# Side-chain swaps in a minibinder for a Roadblock/LAMTOR2 domain

The target is a Roadblock/LAMTOR2 domain-containing protein from a Chloroflexota bacterium.

Target sequence: MTTKLTELLRTFQASTPGVLGAGVISADGFAIASELPQSVEERRVAAMAAAMLALGEQTTTEFEHGRLKRVFIEGTDGYTIIMSVGTEAVLSVVARKDAKLGLVFLQMERTAQALREAMA

Starting binder sequence: MSEREKAFARIVEELKELKNSDDPNDKKVYPDAFRAVMEFGPDGPPDNDEEKEKYNKRIREALAE

Modelled complex:
């Protein structure tokens, strides 16, 4: 399973220019699989992704927006995007500012579905 | 070819593959992938409705072949 998840992340990154890293993160804040640059610490990325998931779910609950679908963070020099994978995990992606978001989102939808199947 | 045009070509290719696939997983993915592409374009959220409509028209025409 973990080897397959890592392969799916590698395929995603290879097909999506501008992606700096990706991970499958549990709601508990642990990396199930990751492909991250050496400059970042996996545990910190996982903790941040879990915090974003928790705050996102709290926000959608507070305003009756239903279940969290995605969190999109736009910085001046890059993007962070998380997207649900089933009920217990998220796909977390870090991208450069010059990434083409339509392609990023397209490939994230494909990858999230493949991850759901692999984890089912 | 510009990076934007390369991304557009890739988007069209990928959407066509999903649209025409017999794989149940691809059928599940296509509506959400299409919606994301139409909403965000190749360069992120469009600045105005005119640019969004122009981009959306290009996508629809490319998918119609």

All structures and binding outcomes here are computed, not measured.

## The binder's loop and neighboring helices

Problem: Is predicted binding better after swapping the binder's loop residues Gly41 to Leu and Gly44 to Trp?

Solution: No, it is far worse than for the starting design, our reference. Gly41 makes a backbone hydrogen bond with target Gly102, and Gly44 grazes target Leu101. The mutant has no reliable pose. Bulk may disrupt the loop, but this pair cannot show which swap matters.

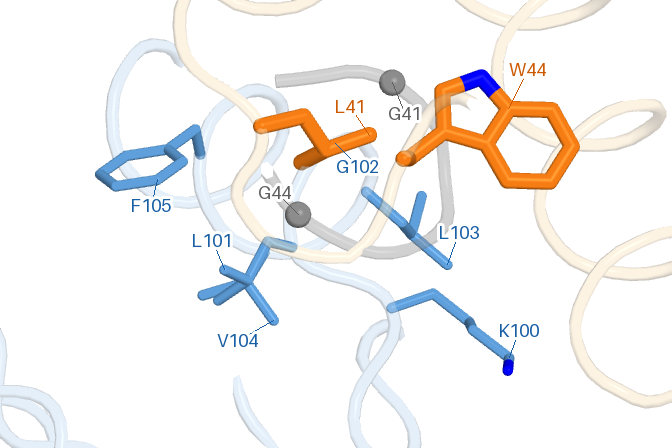
Gly41 to Leu and Gly44 to Trp laid onto the reference pose near target Lys100 through Phe105, with old side chains gray, new ones orange and target residues blue. The close-ups each come from a single predicted structure, whose polar contacts are dashed; a bond that most other predictions lack is treated as absent in the text.

Problem: Should a mutant with Val37 to Ala in helix 2 and Gly44 to Tyr bind worse than the reference?

Solution: No, it should bind about the same, and the reference stays. Ala37 gives up valine's packing against target Leu106 and only brushes target Gly102, while Tyr44 settles against target Phe72 and Leu101. Binder Pro42 also loses a backbone hydrogen bond. Gains and losses may cancel.

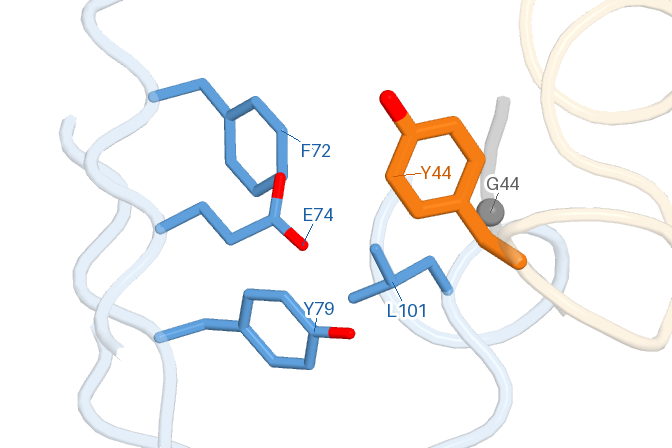
Gly44 to Tyr beside target Phe72, Glu74, Tyr79 and Leu101.

Problem: Up, down or flat: how do Glu14 to Leu in helix 1 and Asn25 to Glu in helix 2 affect predicted binding?

Solution: Down, sharply. In the reference, Glu14 rests on target Leu106, hydrogen-bonds to target Gln107 and forms a salt bridge with target Arg110. Asn25 hydrogen-bonds to target Gln113 and lies against target Glu117. The mutant cannot be placed with confidence. Leucine cannot make those polar bonds, and Glu25 could repel Glu117, so either swap may contribute.

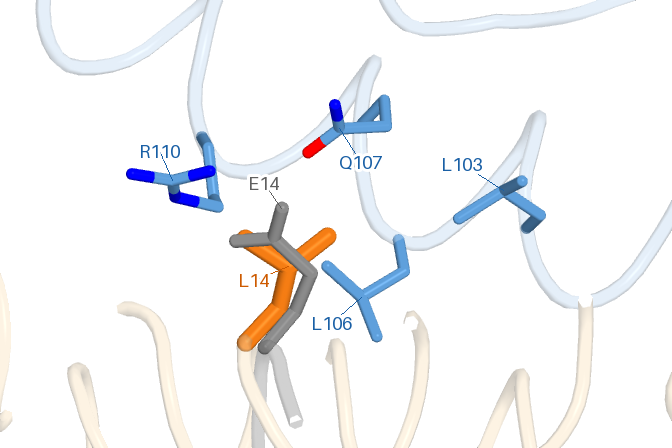
Glu14 to Leu with target Leu103, Leu106, Gln107 and Arg110.

Problem: Is the mutant with only Gly41 to Leu expected to retain less affinity than the reference?

Solution: Yes, far less, and again no dependable pose emerges. This swap is damaging without Trp44. Glycine reaches backbone angles that other residues resist, and the bond to target Gly102 probably needs that freedom or the absence of a side chain.

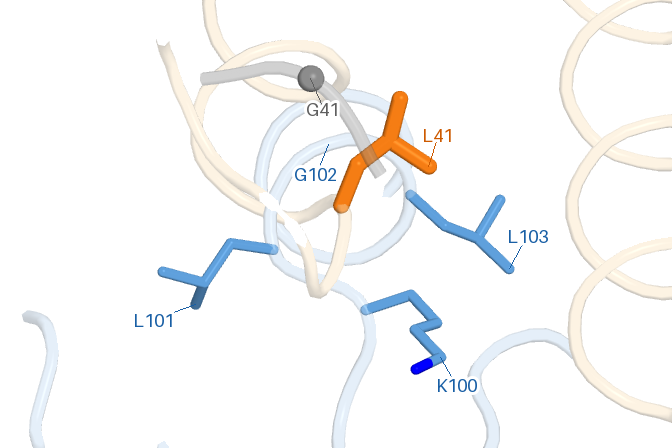
Gly41 to Leu laid onto the reference pose near target Lys100 through Leu103.

Problem: Is modelled binding better after Glu14 to Arg?

Solution: No, it is much worse, and the pose is uncertain. The swap replaces the negative partner of target Arg110 with another positive charge. Since both mutants lacking Glu14 fare badly, its salt bridge and its hydrogen bond to target Gln107 look important.

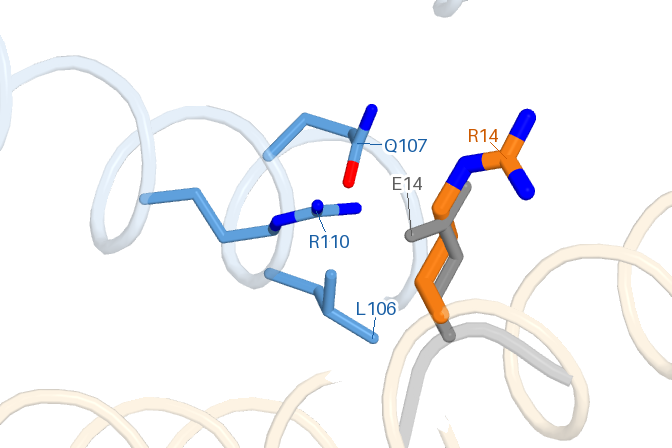
Glu14 to Arg with target Leu106, Gln107 and Arg110.

## Around the target's Lys100 to Phe105 stretch

Problem: Should the mutant with Pro42 to Val in the loop bind worse than the reference?

Solution: No, it should bind better, and it becomes the reference. Pro42 makes one backbone hydrogen bond, with target Leu101. Val42 bonds with both Leu101 and Gly102 of the target and packs against its Lys100. Unlike proline, valine has a backbone NH to donate, which may help the chains pair.

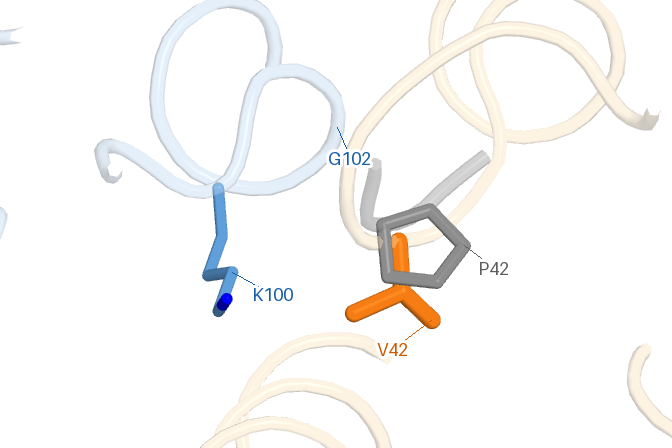
Pro42 to Val near target Lys100 and Gly102.

Problem: Up, down or flat: what do Arg10 to Gln in helix 1 and Ala36 to Leu in helix 2 do to predicted binding?

Solution: Up, and both swaps are carried forward. Gln10 keeps arginine's hydrogen bond to the backbone of target Ser15 and its packing on target Leu103. Ala36 touches only target Phe105, whereas Leu36 also reaches target Arg70 and Glu109. Fuller packing is a plausible cause, though neither swap is tested alone.

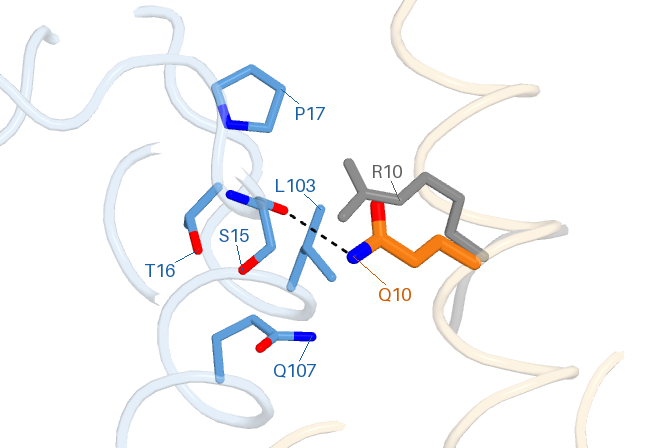
Arg10 to Gln with target Ser15, Thr16, Pro17, Leu103 and Gln107.

Problem: Is the mutant with Asp47 to Met in the loop predicted to retain less affinity than the reference?

Solution: Yes, much less. Neither side chain contacts the target consistently. However, binder Val42 loses its backbone bond with target Leu101, and binder Pro45 lifts off target Phe72 and Leu101. Asp47 may help hold the loop in shape.

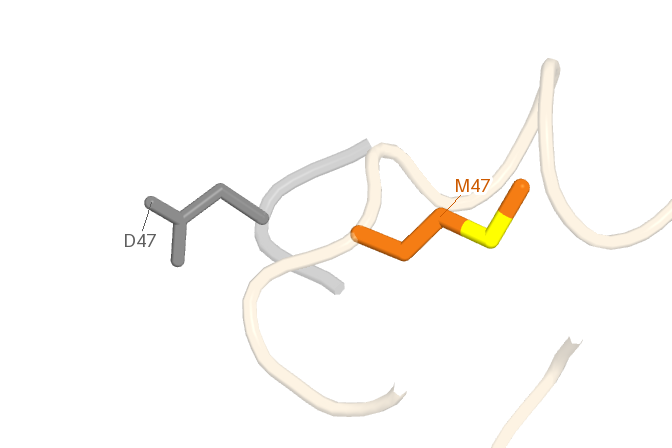
Asp47 to Met, with the old binder laid onto the new pose and no target residue close enough to draw.

Problem: Is computed binding better after the loop swaps Val42 to Leu and Pro46 to Asn?

Solution: Better, yes, and this mutant becomes the reference. Leu42 keeps the backbone bond with target Gly102 but loses the one with target Leu101. Pro46 has no lasting contact, while Asn46 hydrogen-bonds to target Tyr79. That new bond may outweigh the loss, but this pair alone cannot settle it.

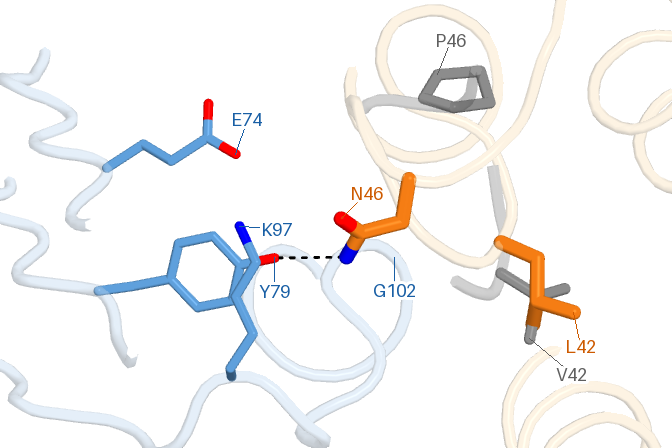
Val42 to Leu and Pro46 to Asn with target Glu74, Tyr79, Lys97 and Gly102.

Problem: Should the Leu42 to Phe mutant bind worse than the reference?

Solution: Yes, it should bind far worse. Phe42 retains the bond with target Gly102 and adds packing on target Lys100. Yet binder Asn46 loses its bond to target Tyr79, and binder Glu14 slips off target Leu106. The large ring may nudge the binder out of position.

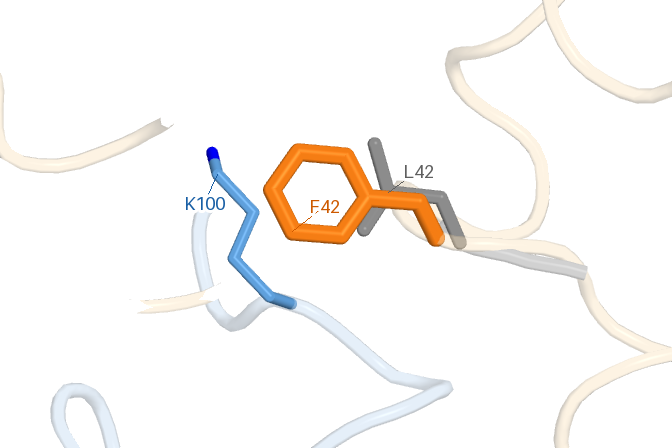
Leu42 to Phe beside target Lys100.

Problem: Up, down or flat: how do Gln10 to Glu and, in the loop, Asp43 to Phe affect modelled binding?

Solution: Down, steeply. Glu10 only skims target Ser15 and Leu103, losing glutamine's hydrogen bond and packing. Glutamate lacks the amide NH that can donate to a backbone carbonyl. Phe43 still lies against target Lys100 but cannot replace aspartate's salt bridge. Either loss could matter.

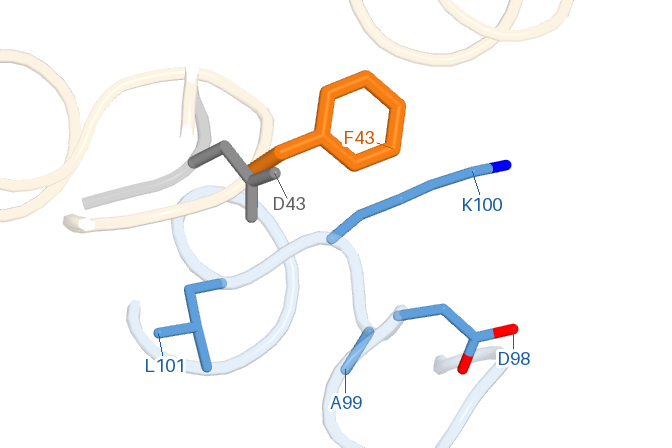
Asp43 to Phe near target Asp98, Ala99, Lys100 and Leu101.

## Helix 1 and the loop backbone

Problem: Is the mutant with Leu18 to Tyr in helix 1 expected to retain less affinity than the reference?

Solution: Yes, far less. Both side chains pack against target Arg110, but helix 2 suffers. Binder Asn25 loses its hydrogen bond to target Gln113, and binder Val29 leaves target Glu109 and Arg110. The bulkier tyrosine may wedge that helix away.

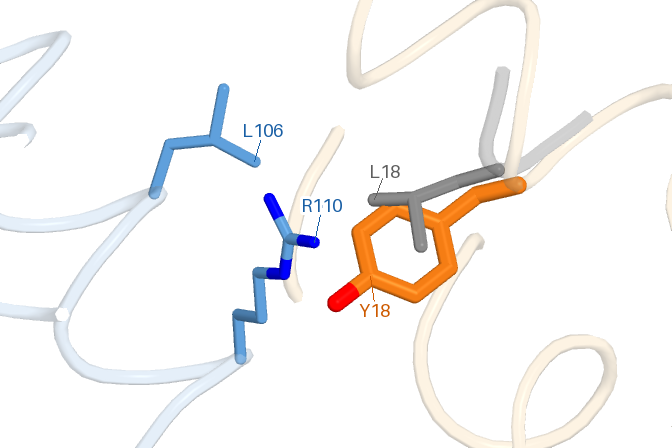
Leu18 to Tyr with target Leu106 and Arg110.

Problem: Is predicted binding better after Leu15 to Tyr in helix 1?

Solution: No, it is far worse. Binder Leu15 makes a nonpolar contact with target Leu106, and the tyrosine mutant has no trustworthy pose. A long ring with a polar tip probably fits this spot poorly.

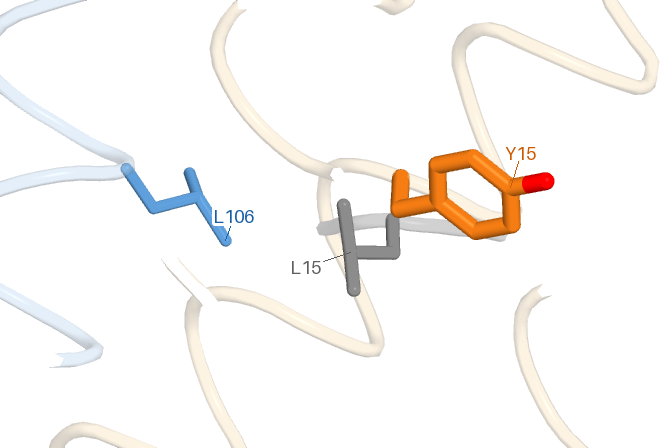
Leu15 to Tyr laid onto the reference pose beside target Leu106.

Problem: Should the Leu42 to Val mutant bind worse than the reference?

Solution: No, it should bind far better, and it becomes the reference. Val42 restores the backbone bond with target Leu101 alongside that with target Gly102. Binder Pro45 now packs on target Tyr79, while binder Asn46 switches its hydrogen bond from Tyr79 to the backbone of target Lys97. Compact, beta-branched valine may shape the loop better than proline, leucine or phenylalanine. This design differs from an earlier, lower-ranked reference only by Pro46 to Asn, so that swap also earns credit.

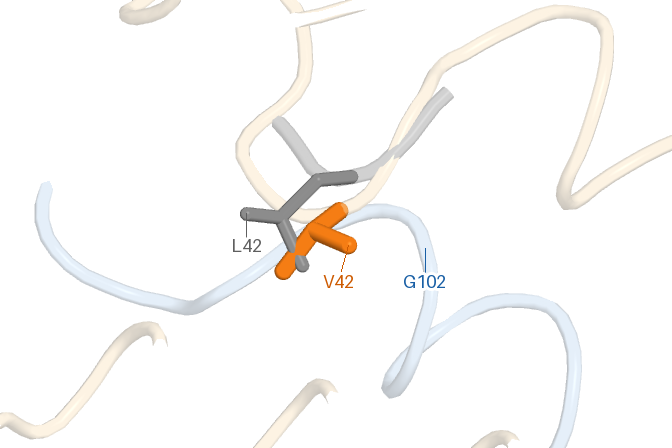
Leu42 to Val near target Gly102.

## The interface edge and the helices behind it

Problem: Up, down or flat: what do Lys28 to Glu in helix 2 and Ile59 to Val in helix 3 do to computed binding?

Solution: Down, by a lot. Lys28 grazes target Gln113, while Glu28 and both versions of residue 59 make no regular contact. Like charges also draw close: binder Asp23 to target Glu117, and binder Arg35 to target Arg70. Repulsion may contribute, but the swaps' effects cannot be separated.

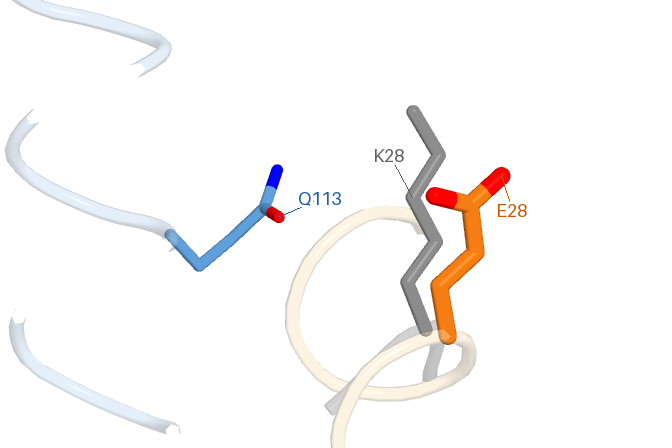
Lys28 to Glu near target Gln113.

Problem: Is the mutant with Val12 to Ile in helix 1 predicted to retain less affinity than the reference?

Solution: Yes, much less. Neither side chain touches the target consistently, and the only contact lost is between binder Pro45 and target Tyr79. The contacts hardly explain so large a drop.

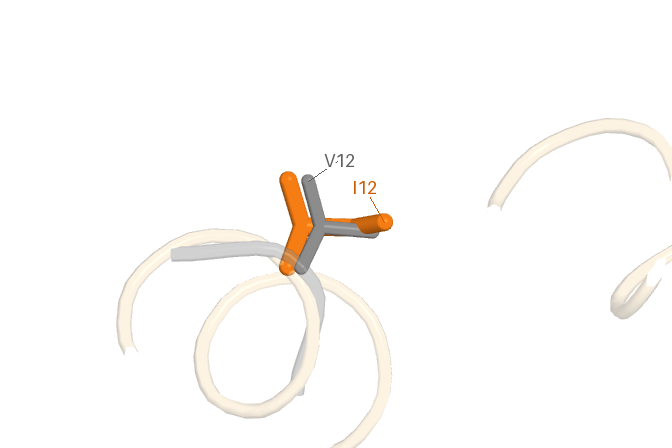
Val12 to Ile, with no target residue close enough to draw.

Problem: Is modelled binding better after Phe8 to Ile in helix 1 together with Ile59 to Val?

Solution: No, it is far worse. Neither position steadily meets the target, before or after. Still, binder Phe40, Asp43 and Pro45 lose their packing on target Phe72, Lys100 and Tyr79, respectively. The smaller side chains may weaken the binder's internal support for its loop, though neither can be singled out.

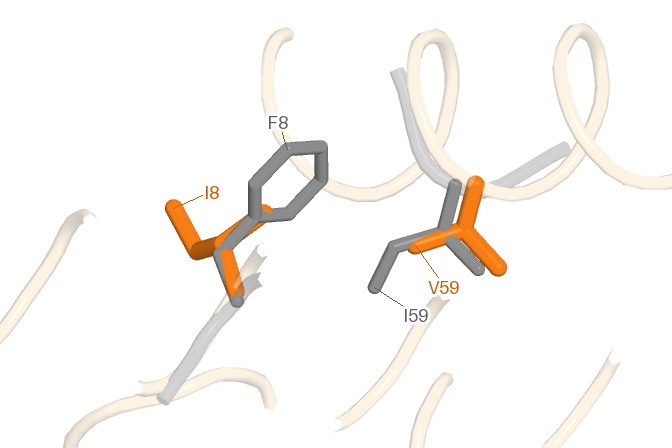
Phe8 to Ile and Ile59 to Val, with no target residue close enough to draw.

Problem: Should the mutant with Asn56 to Arg in helix 3 bind worse than the reference?

Solution: Yes, it should bind worse. Neither side chain engages the target, but binder Pro45 leaves target Tyr79 and binder Asn46 loses its bond to target Lys97. The effect seems indirect, passing through the loop.

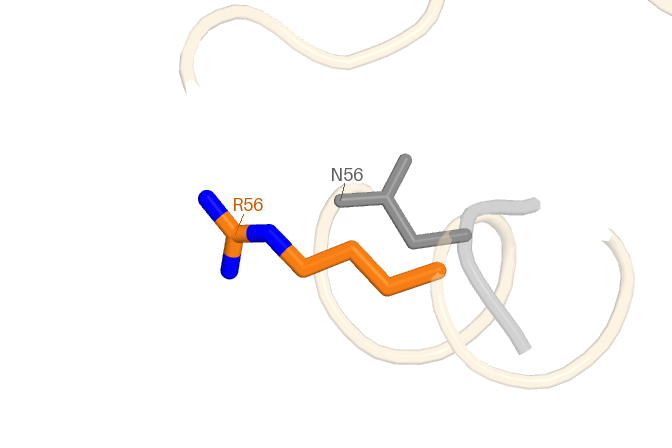
Asn56 to Arg, with no target residue close enough to draw.

## What the target wants from a binder

The best design carries Arg10 to Gln, Ala36 to Leu, Pro42 to Val and Pro46 to Asn. It is predicted to bind far better than the start, with a confidently modelled interface.

Final binder sequence: MSEREKAFAQIVEELKELKNSDDPNDKKVYPDAFRLVMEFGVDGPNDNDEEKEKYNKRIREALAE

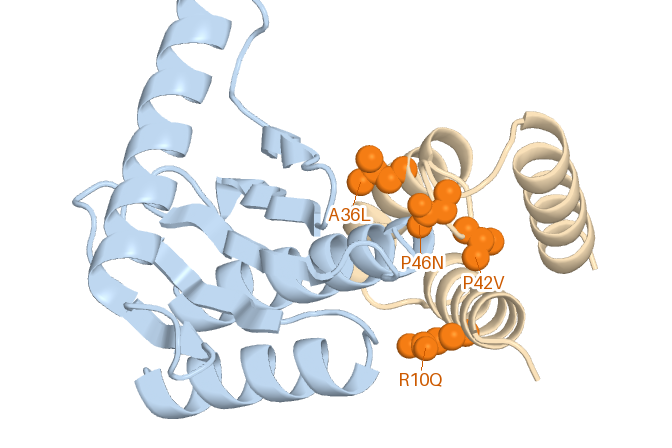
The final complex, with the target pale blue, the binder pale orange and side chains that differ from the start as orange spheres.

The predictions favor nonpolar cover for target Leu103, Phe105 and Leu106, supplied by binder Ile11, Leu15, Leu36, Val37 and Phe40. Around that patch they favor matched polar partners: binder Glu14 for target Gln107 and Arg110, binder Asp43 for target Lys100, and hydrogen-bonding amides at binder positions 10 and 25. Of these polar positions, only 14 is tested alone.

In the binder's loop, they favor Gly41 and Val42 for backbone pairing with target Leu101 and Gly102, and Asn46 for reaching the backbone of target Lys97. They disfavor a positive charge at binder position 14, leucine at 41, and aromatic rings at 15, 18 and 42. They also favor leaving binder Val12, Asp47 and Asn56 in place, since swaps there lower predicted binding even without a steady target contact.